The target is rubrerythrin.

Target sequence: MIKKYSKLMIEEITSADNYINMACKMKSTDEETAENFFEMAKQELHHKDILDHALKNIIDECEDENKAEAMNVIYDFMKDIIADMEAPVLAKMKTFN

Starting antibody Fv, numbered sequentially along each chain: VH: EVQLQQSGTVLARPGASVKMSCKASGYEFTDYLIHWVKQRPGQGLEWIGTILPSLGLASYNQKFKGKAKLTAVTSASTAYMEVSSLTNEDSAVYYCTRRDGDGPSSSTYWGQGTSVTVSS VL: DVLMTQTPLSLPVSLGDQASISCRSSQSFVGSPRLRRLEWYLQKPGQSPKLLIYKLSNRASGVPDRFSGSGSGTDFTLKISRVEAEDLGVYYCFQSLHRYTFGGGTKLEIK

A model of the two together, with the target as the first chain:
């Protein structure tokens, strides 16, 4: 469960990184296209947020309290990894504006 | 009988580190999380972090990231917490606790606490 | 993070009085699985804290029926129908919905 959702979130972050790189590359030569790539990067990070919310809800709905708490420890660990992967994307987006 | 036996009182200097222990008995150590809680004199309870002993993974209160480090040695049924870069604000009683939310009697066991005093 | 705000900070009572302690969370506990993440602890002087109420309203082993927990959304209450001397100490609400947070504590003491 957590592994599958984490993989999907990483894929969204990877896509966002590709789009922000394209946005930054195009900014001085085609500003309209650059802004479109910037918006696409934002959408992919929003998709990552949707996946994160869905995963947390699944854990919250778990009626086995001891299992849910163990899943929350694993979830927090994976969130730190995902945040570290997302940080350079967010930094590029900040620089773009 | 479930017991959490904590290591003894520590007197430390500012800037030092302290590593305290929580030895579990009376249950399968890897079946439950161990939580660590801080209480300064005359103050309330503050969650520090939680360790999942079977995987050696820990979750931390943001306030204690980089300050506290949680580990476990499963062969010794013992959890450890190291508090680094000690200041007067770290003078407290530190508890380990095991929660169980699933049983009909829902038992929570607390260690007796480890008192840490940081003085120059 | 979920903040837990307790009121009052101090609750002076006479023995036999009813006591009511309030806890408010910064996030809503919507639905049964989330409400199960609310607990109450009692710490008597010189002792480790002890579980009093788990899963919002269930009394832990050995806890008298004069204690009751209730609430929904962001508002939670611990009630003691007839305070006895053994009930004196500091009460904490506790959440395990998003990481872990204790409330600031309520000291139940004699008037």

Nothing here rests on a binding measurement; every structure and outcome is predicted.

## Step 1

The model suggests that heavy-chain p.Asp102Leu + light-chain p.Arg37Ile leaves affinity lower than in the parent, here the starting design. Leucine removes a negative charge near target Asp64 but forfeits hydrogen bonds to target Glu65 and Asn66, while isoleucine abolishes a salt bridge to Glu65. These losses probably outweigh the relieved repulsion.

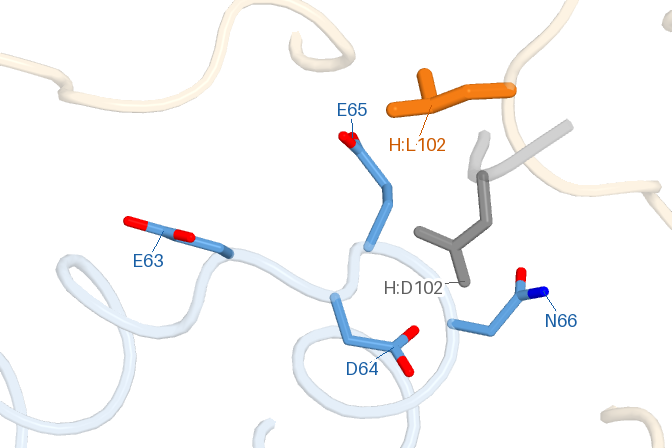
Heavy-chain p.Asp102Leu, with the old side chain gray, the new one orange, and target Glu63, Asp64, Glu65 and Asn66 blue. Throughout, dashed lines are the polar contacts of just the one model drawn; the description keeps to bonds found in a majority of the models.

## Step 2

Light-chain p.Arg34Asn + p.Ser96Asn makes for about the same predicted binding, so the parent stays. Salt bridges to target Asp60 and Glu61 disappear, and both asparagines only graze the target. A new bridge from heavy-chain Arg99 to target Glu65 may compensate.

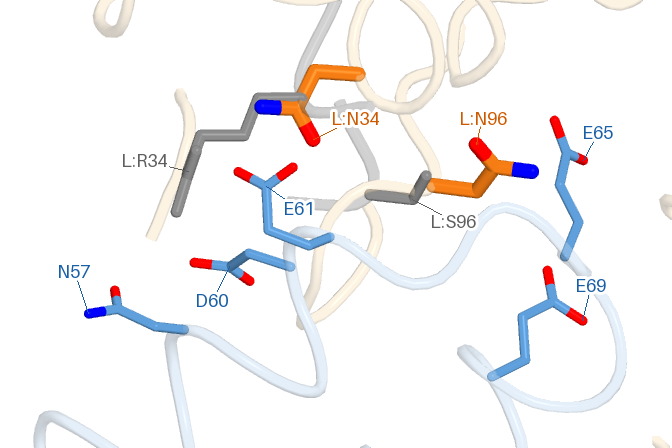
Light-chain p.Arg34Asn + p.Ser96Asn with target Asn57, Asp60, Glu61, Glu65 and Glu69.

## Step 3

Once light-chain p.Arg36Tyr + p.Arg99Leu is in the sequence, affinity is expected to fall. Leu99 still rests against target Asp76 but cannot pair with its charge, and Tyr36 finds no lasting partner. Light-chain Arg34 also loses its salt bridges.

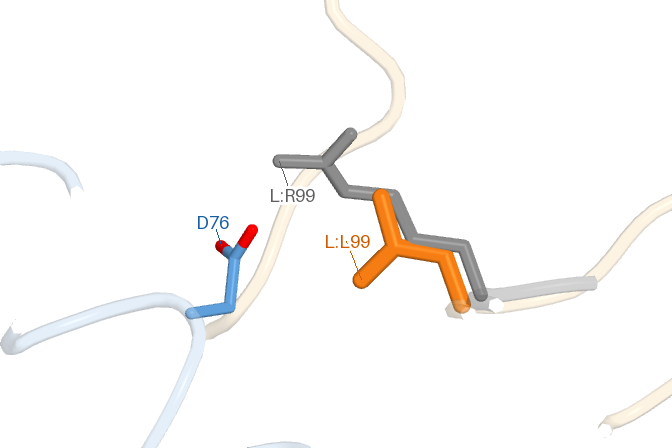
Light-chain p.Arg99Leu beside target Asp76.

## Step 4

Placed in the parent, heavy-chain p.Gly101His + light-chain p.Gly31Ser is predicted to favor binding, and both replacements are carried forward. The glycines offer little contact. His101 lies against target Glu65 and Asn66, hydrogen-bonding to Asn66 through its own backbone and to target Glu69 through its ring. Ser31 hydrogen-bonds to target Glu61. Both donors suit an acidic surface, and either could account for the gain.

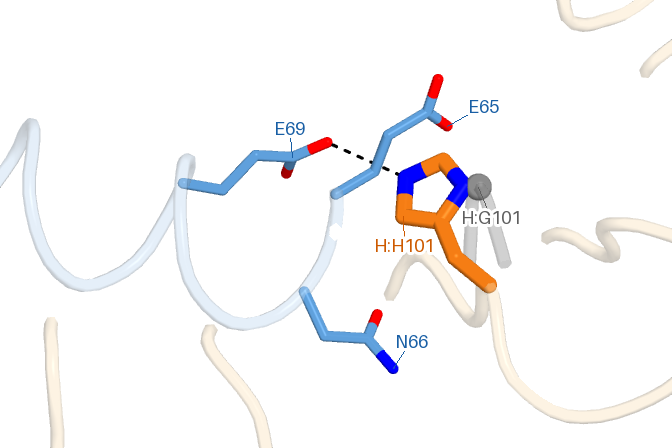
Heavy-chain p.Gly101His with target Glu65, Asn66 and Glu69.

## Step 5

The model suggests that heavy-chain p.Thr108Val + light-chain p.Arg99His raises affinity, and this variant becomes the parent. His99 trades the salt bridge with target Asp76 for a hydrogen bond, which the earlier leucine cannot form, so a polar partner may suffice. Light-chain Arg37 gains a hydrogen bond to the backbone of target Ile59. Heavy-chain position 108 has no persistent target contact in either form, though it could contribute indirectly.

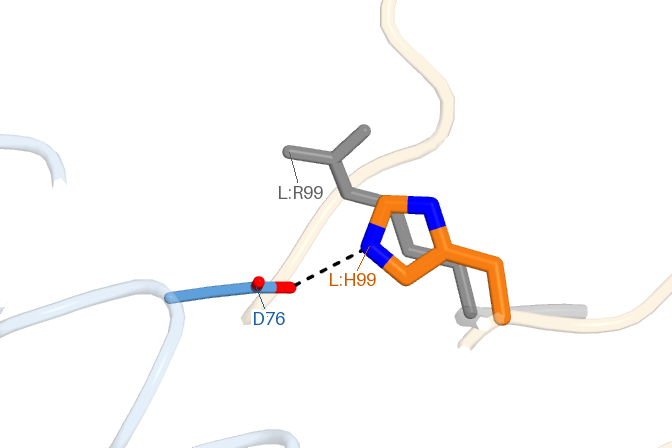
Light-chain p.Arg99His beside target Asp76.

## Step 6

Light-chain p.Arg36Asn + p.Tyr100Phe makes for a worse predicted binder. Position 36 only brushes target Glu65, before and after. Phe100 keeps its ring against target Glu69 but lacks the hydroxyl that hydrogen-bonds to it, a plausible source of the decline.

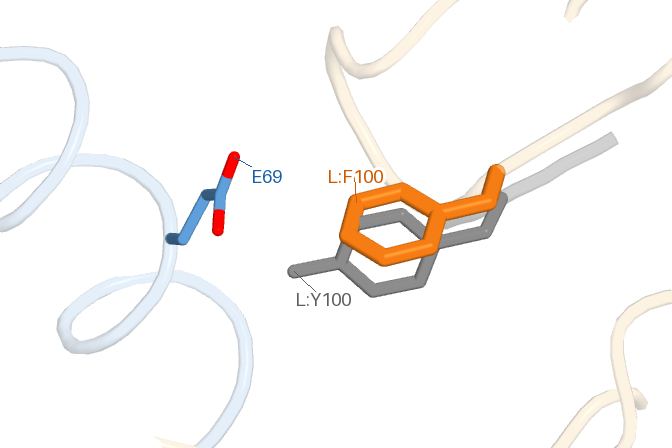
Light-chain p.Tyr100Phe beside target Glu69.

## Step 7

With heavy-chain p.Ala58Val + light-chain p.Arg36Asn in the sequence, computed affinity is lower. Valine, like alanine, hardly reaches target Val73. Asn36 now hydrogen-bonds to target Glu65, but target Glu69 loses its bond to heavy-chain His101 and its packing with heavy-chain Arg99, apparently a poor exchange.

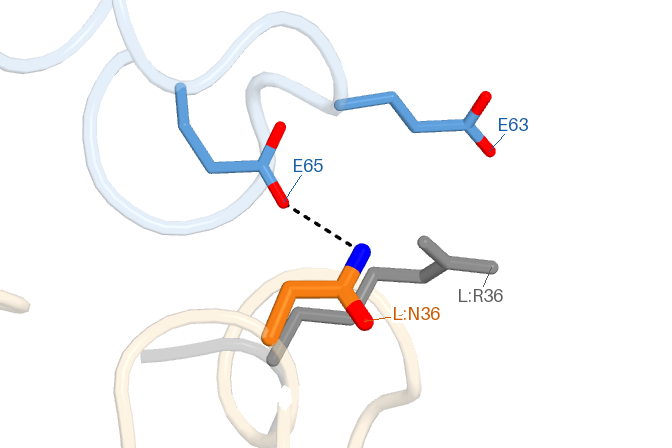
Light-chain p.Arg36Asn with target Glu63 and Glu65.

## Step 8

Heavy-chain p.Pro104Lys + light-chain p.Arg36Asn seems unfavorable to binding in the model. Neither new side chain holds a target contact, and heavy-chain His101 again loses its bond to target Glu69. Removing proline may loosen the loop. Every variant with Asn36 fares worse, which casts suspicion on it, although none tests it alone.

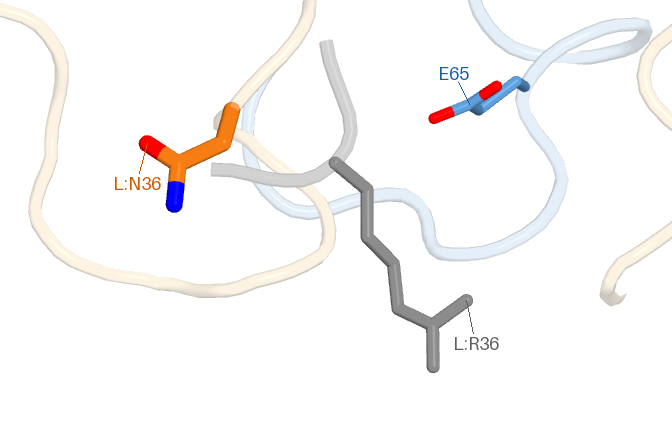
Light-chain p.Arg36Asn with target Glu65.

## Step 9

The model suggests that heavy-chain p.Leu33Phe + light-chain p.His98Leu leaves affinity far lower. Phe33 meets target Glu69, Ala70 and Val73 just as leucine does, but heavy-chain Thr50 and Leu52 lose their packing around Val73, perhaps displaced by the ring. Leu98 touches more of the target yet gives up histidine's hydrogen bond to target Asn72.

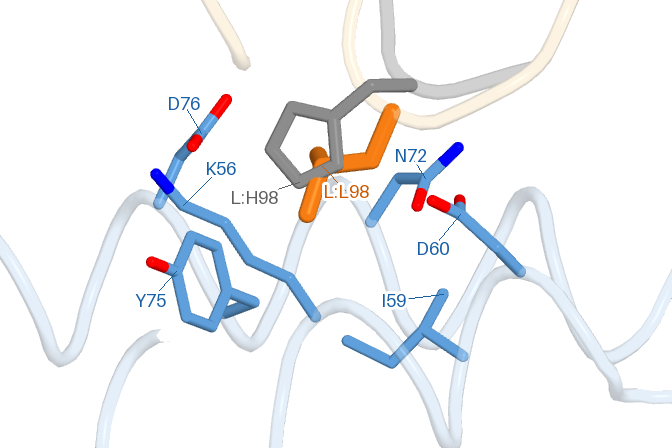
Light-chain p.His98Leu with target Lys56, Asp60, Asn72 and Tyr75.

## Step 10

Light-chain p.Leu97Val + p.His99Tyr makes for a much worse predicted binder. Tyr99 preserves the hydrogen bond to target Asp76, and Val97 stays against target Asp60, but the backbone bond from position 97 to target Asn72 disappears. A branched valine or bulkier ring may distort the loop; the contacts do not fully explain so large a drop.

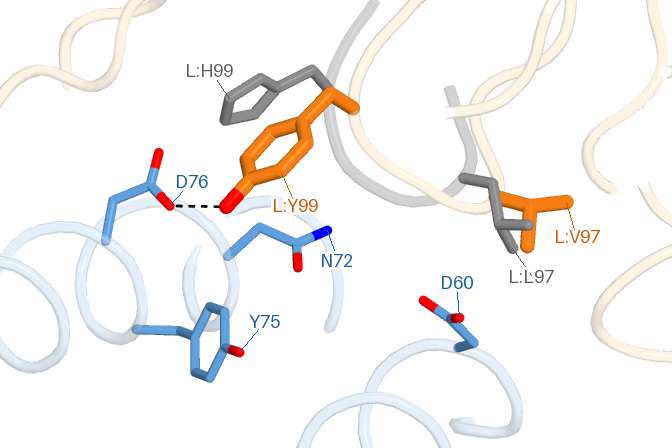
Light-chain p.Leu97Val + p.His99Tyr with target Asp60, Asn72, Tyr75 and Asp76.

## Step 11

Once heavy-chain p.Leu57Tyr + light-chain p.His98Phe is present, affinity is expected to be lower. The antibody docks differently: position 57 leaves target Phe77 for Ile10 and Ile81, and position 98 loses target Asn72 and Tyr75. The rearrangement obscures each replacement's share.

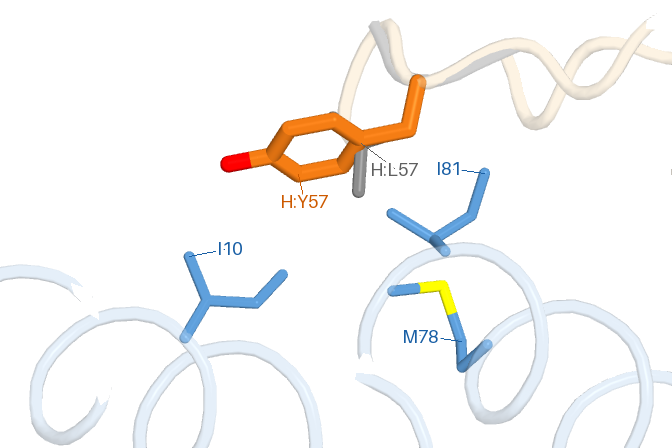
Heavy-chain p.Leu57Tyr with target Ile10, Met78 and Ile81, the parent superimposed on the new pose.

## Step 12

Heavy-chain p.Ala58Val + p.Gly103Lys seems inconsequential for predicted binding and is not kept. Position 58 still only skims target Val73, and Lys103 finds no stable partner. Positive charge alone appears to earn little, even near an acidic surface.

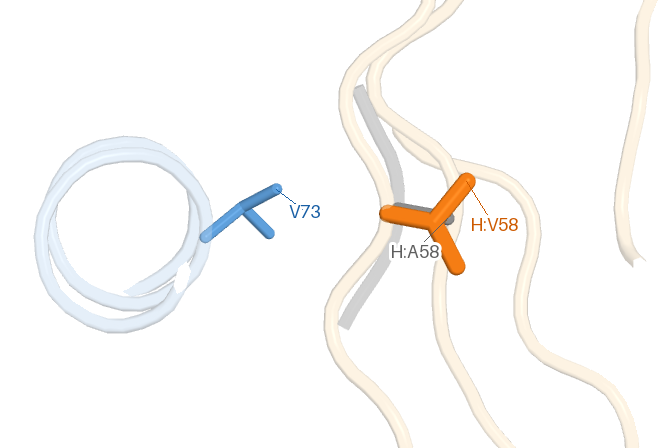
Heavy-chain p.Ala58Val with target Val73.

## Step 13

The model suggests that heavy-chain p.Ser59Glu + light-chain p.Tyr100Phe lowers affinity sharply. Glutamate covers more surface than serine but brings its negative charge next to target Asp76, while Phe100 again lacks the hydrogen bond to target Glu69. Repulsion may explain why the loss exceeds that of step 6.

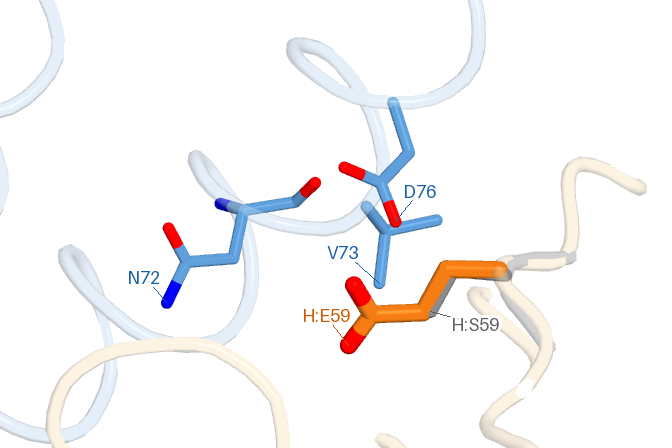
Heavy-chain p.Ser59Glu with target Asn72, Val73 and Asp76.

## Step 14

Heavy-chain p.Leu33Tyr + light-chain p.Pro33Tyr makes for a far worse predicted binder. In the parent, the leucine fits against target Glu69, Ala70 and Val73, and the proline against target Glu61. The variant cannot be placed reliably on the target, so crowding by the rings is only a conjecture.

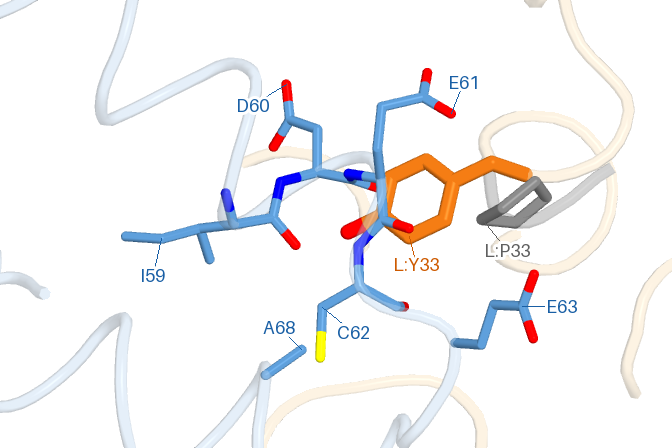
Light-chain p.Pro33Tyr with target Ile59 through Glu63 and Ala68, the variant superimposed on the parent's pose.

## Step 15

With heavy-chain p.His101Gln + light-chain p.Leu97Tyr in place, affinity is predicted to fall. Gln101 keeps the backbone bond to target Asn66 but not the side-chain bond to target Glu69, suggesting that histidine positions its donor better. Tyr97, like valine earlier, retains target Asp60 and loses the backbone bond to target Asn72.

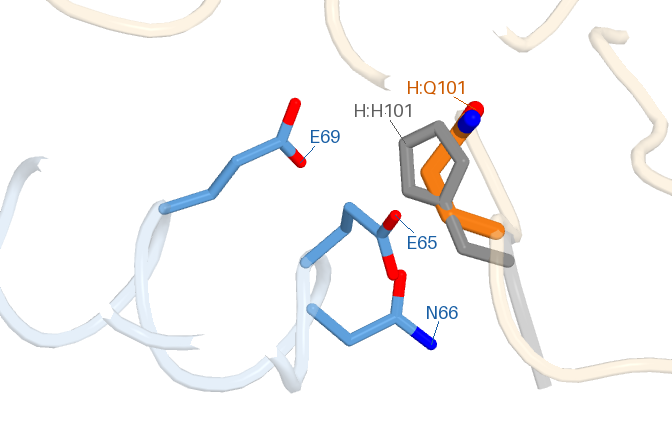
Heavy-chain p.His101Gln with target Glu65, Asn66 and Glu69.

## Step 16

In the model, heavy-chain p.Leu33Phe + light-chain p.Arg34Lys seems strongly unfavorable to binding. The pose changes, moving Phe33 along the target helix to Val73, Ile74 and Phe77. Lys34, though still positive, keeps none of arginine's contacts. Since losing Arg34 is tolerated in step 2, albeit in an earlier parent, the aromatic ring is the likelier cause.

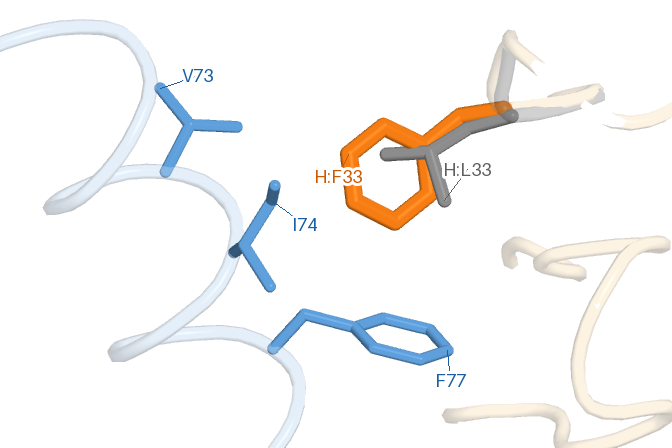
Heavy-chain p.Leu33Phe with target Val73, Ile74 and Phe77, the parent superimposed on the new pose.

## Step 17

The model suggests that heavy-chain p.Tyr32Ser + p.His101Ser leaves affinity much lower. Ser101 appears too short to reproduce histidine's packing and hydrogen bonds, and heavy-chain Asp100 also releases target Asn66. Tyr32 scarcely meets the target, but it may support the neighboring loop.

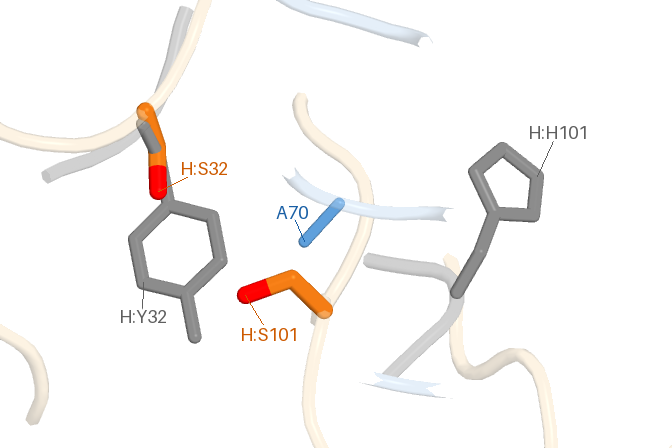
Heavy-chain p.Tyr32Ser + p.His101Ser with target Ala70, the parent superimposed on the new pose.

## Step 18

Heavy-chain p.Asp102Glu + light-chain p.Arg34Ser makes for a worse predicted binder. Glu102 escapes the nearby charge of target Asp64 but loses the hydrogen bond to target Asn66. Ser34 surrenders arginine's bonds to target Asn57, Asp60 and Glu61, and, unlike in step 2, no new salt bridge appears that might compensate.

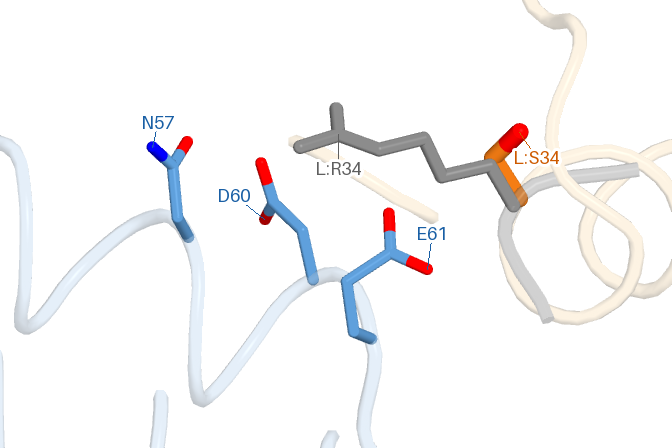
Light-chain p.Arg34Ser with target Asn57, Asp60 and Glu61.

## The resulting design

The best design carries heavy-chain p.Gly101His + p.Thr108Val and light-chain p.Gly31Ser + p.Arg99His, from steps 4 and 5. It is predicted to bind far better than the starting antibody, with a confidently modelled interface.

Final sequence: VH: EVQLQQSGTVLARPGASVKMSCKASGYEFTDYLIHWVKQRPGQGLEWIGTILPSLGLASYNQKFKGKAKLTAVTSASTAYMEVSSLTNEDSAVYYCTRRDHDGPSSSVYWGQGTSVTVSS VL: DVLMTQTPLSLPVSLGDQASISCRSSQSFVSSPRLRRLEWYLQKPGQSPKLLIYKLSNRASGVPDRFSGSGSGTDFTLKISRVEAEDLGVYYCFQSLHHYTFGGGTKLEIK

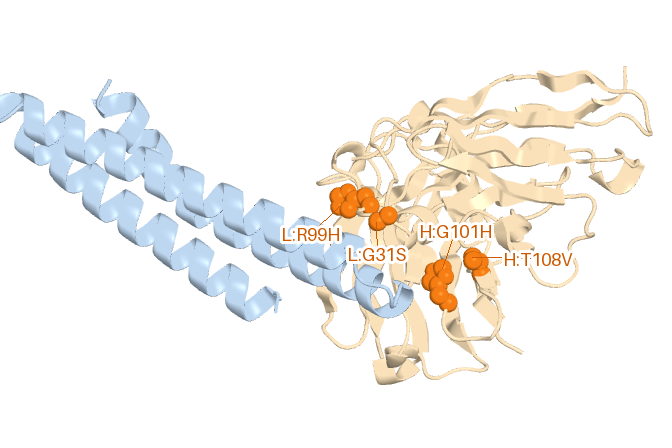
The final complex, with the target pale blue, the binder pale orange and the replaced side chains as orange spheres.

## What the target asks of a binder

The predictions favor well-placed hydrogen-bond donors and positive groups along the target's acidic face. Target Glu69 is central, engaging heavy-chain Arg99 and His101 and the hydroxyl of light-chain Tyr100. Light-chain Ser31 and Arg34 serve target Asp60 and Glu61, although the arginine is dispensable in one pairing, and light-chain Arg37 bonds to the adjacent target backbone. Light-chain His98 and the backbone of Leu97 hold target Asn72, light-chain His99 meets target Asp76, and heavy-chain Lys65 pairs with target Asp80. Heavy-chain Asp100 and Asp102 supply short polar partners for target Asn66.

On the nonpolar patch of target Ala70, Val73, Ile74 and Phe77, the predictions favor keeping leucines at heavy-chain positions 33, 52, 55 and 57.

Because the replacements come in pairs, the cautions are inferences. The predictions argue against an aromatic ring at heavy-chain position 33, an acid at heavy-chain position 59 and asparagine at light-chain position 36. They also discourage replacing heavy-chain His101 or light-chain Leu97, His98 or Tyr100 with residues that give up their hydrogen bonds, even where packing is preserved.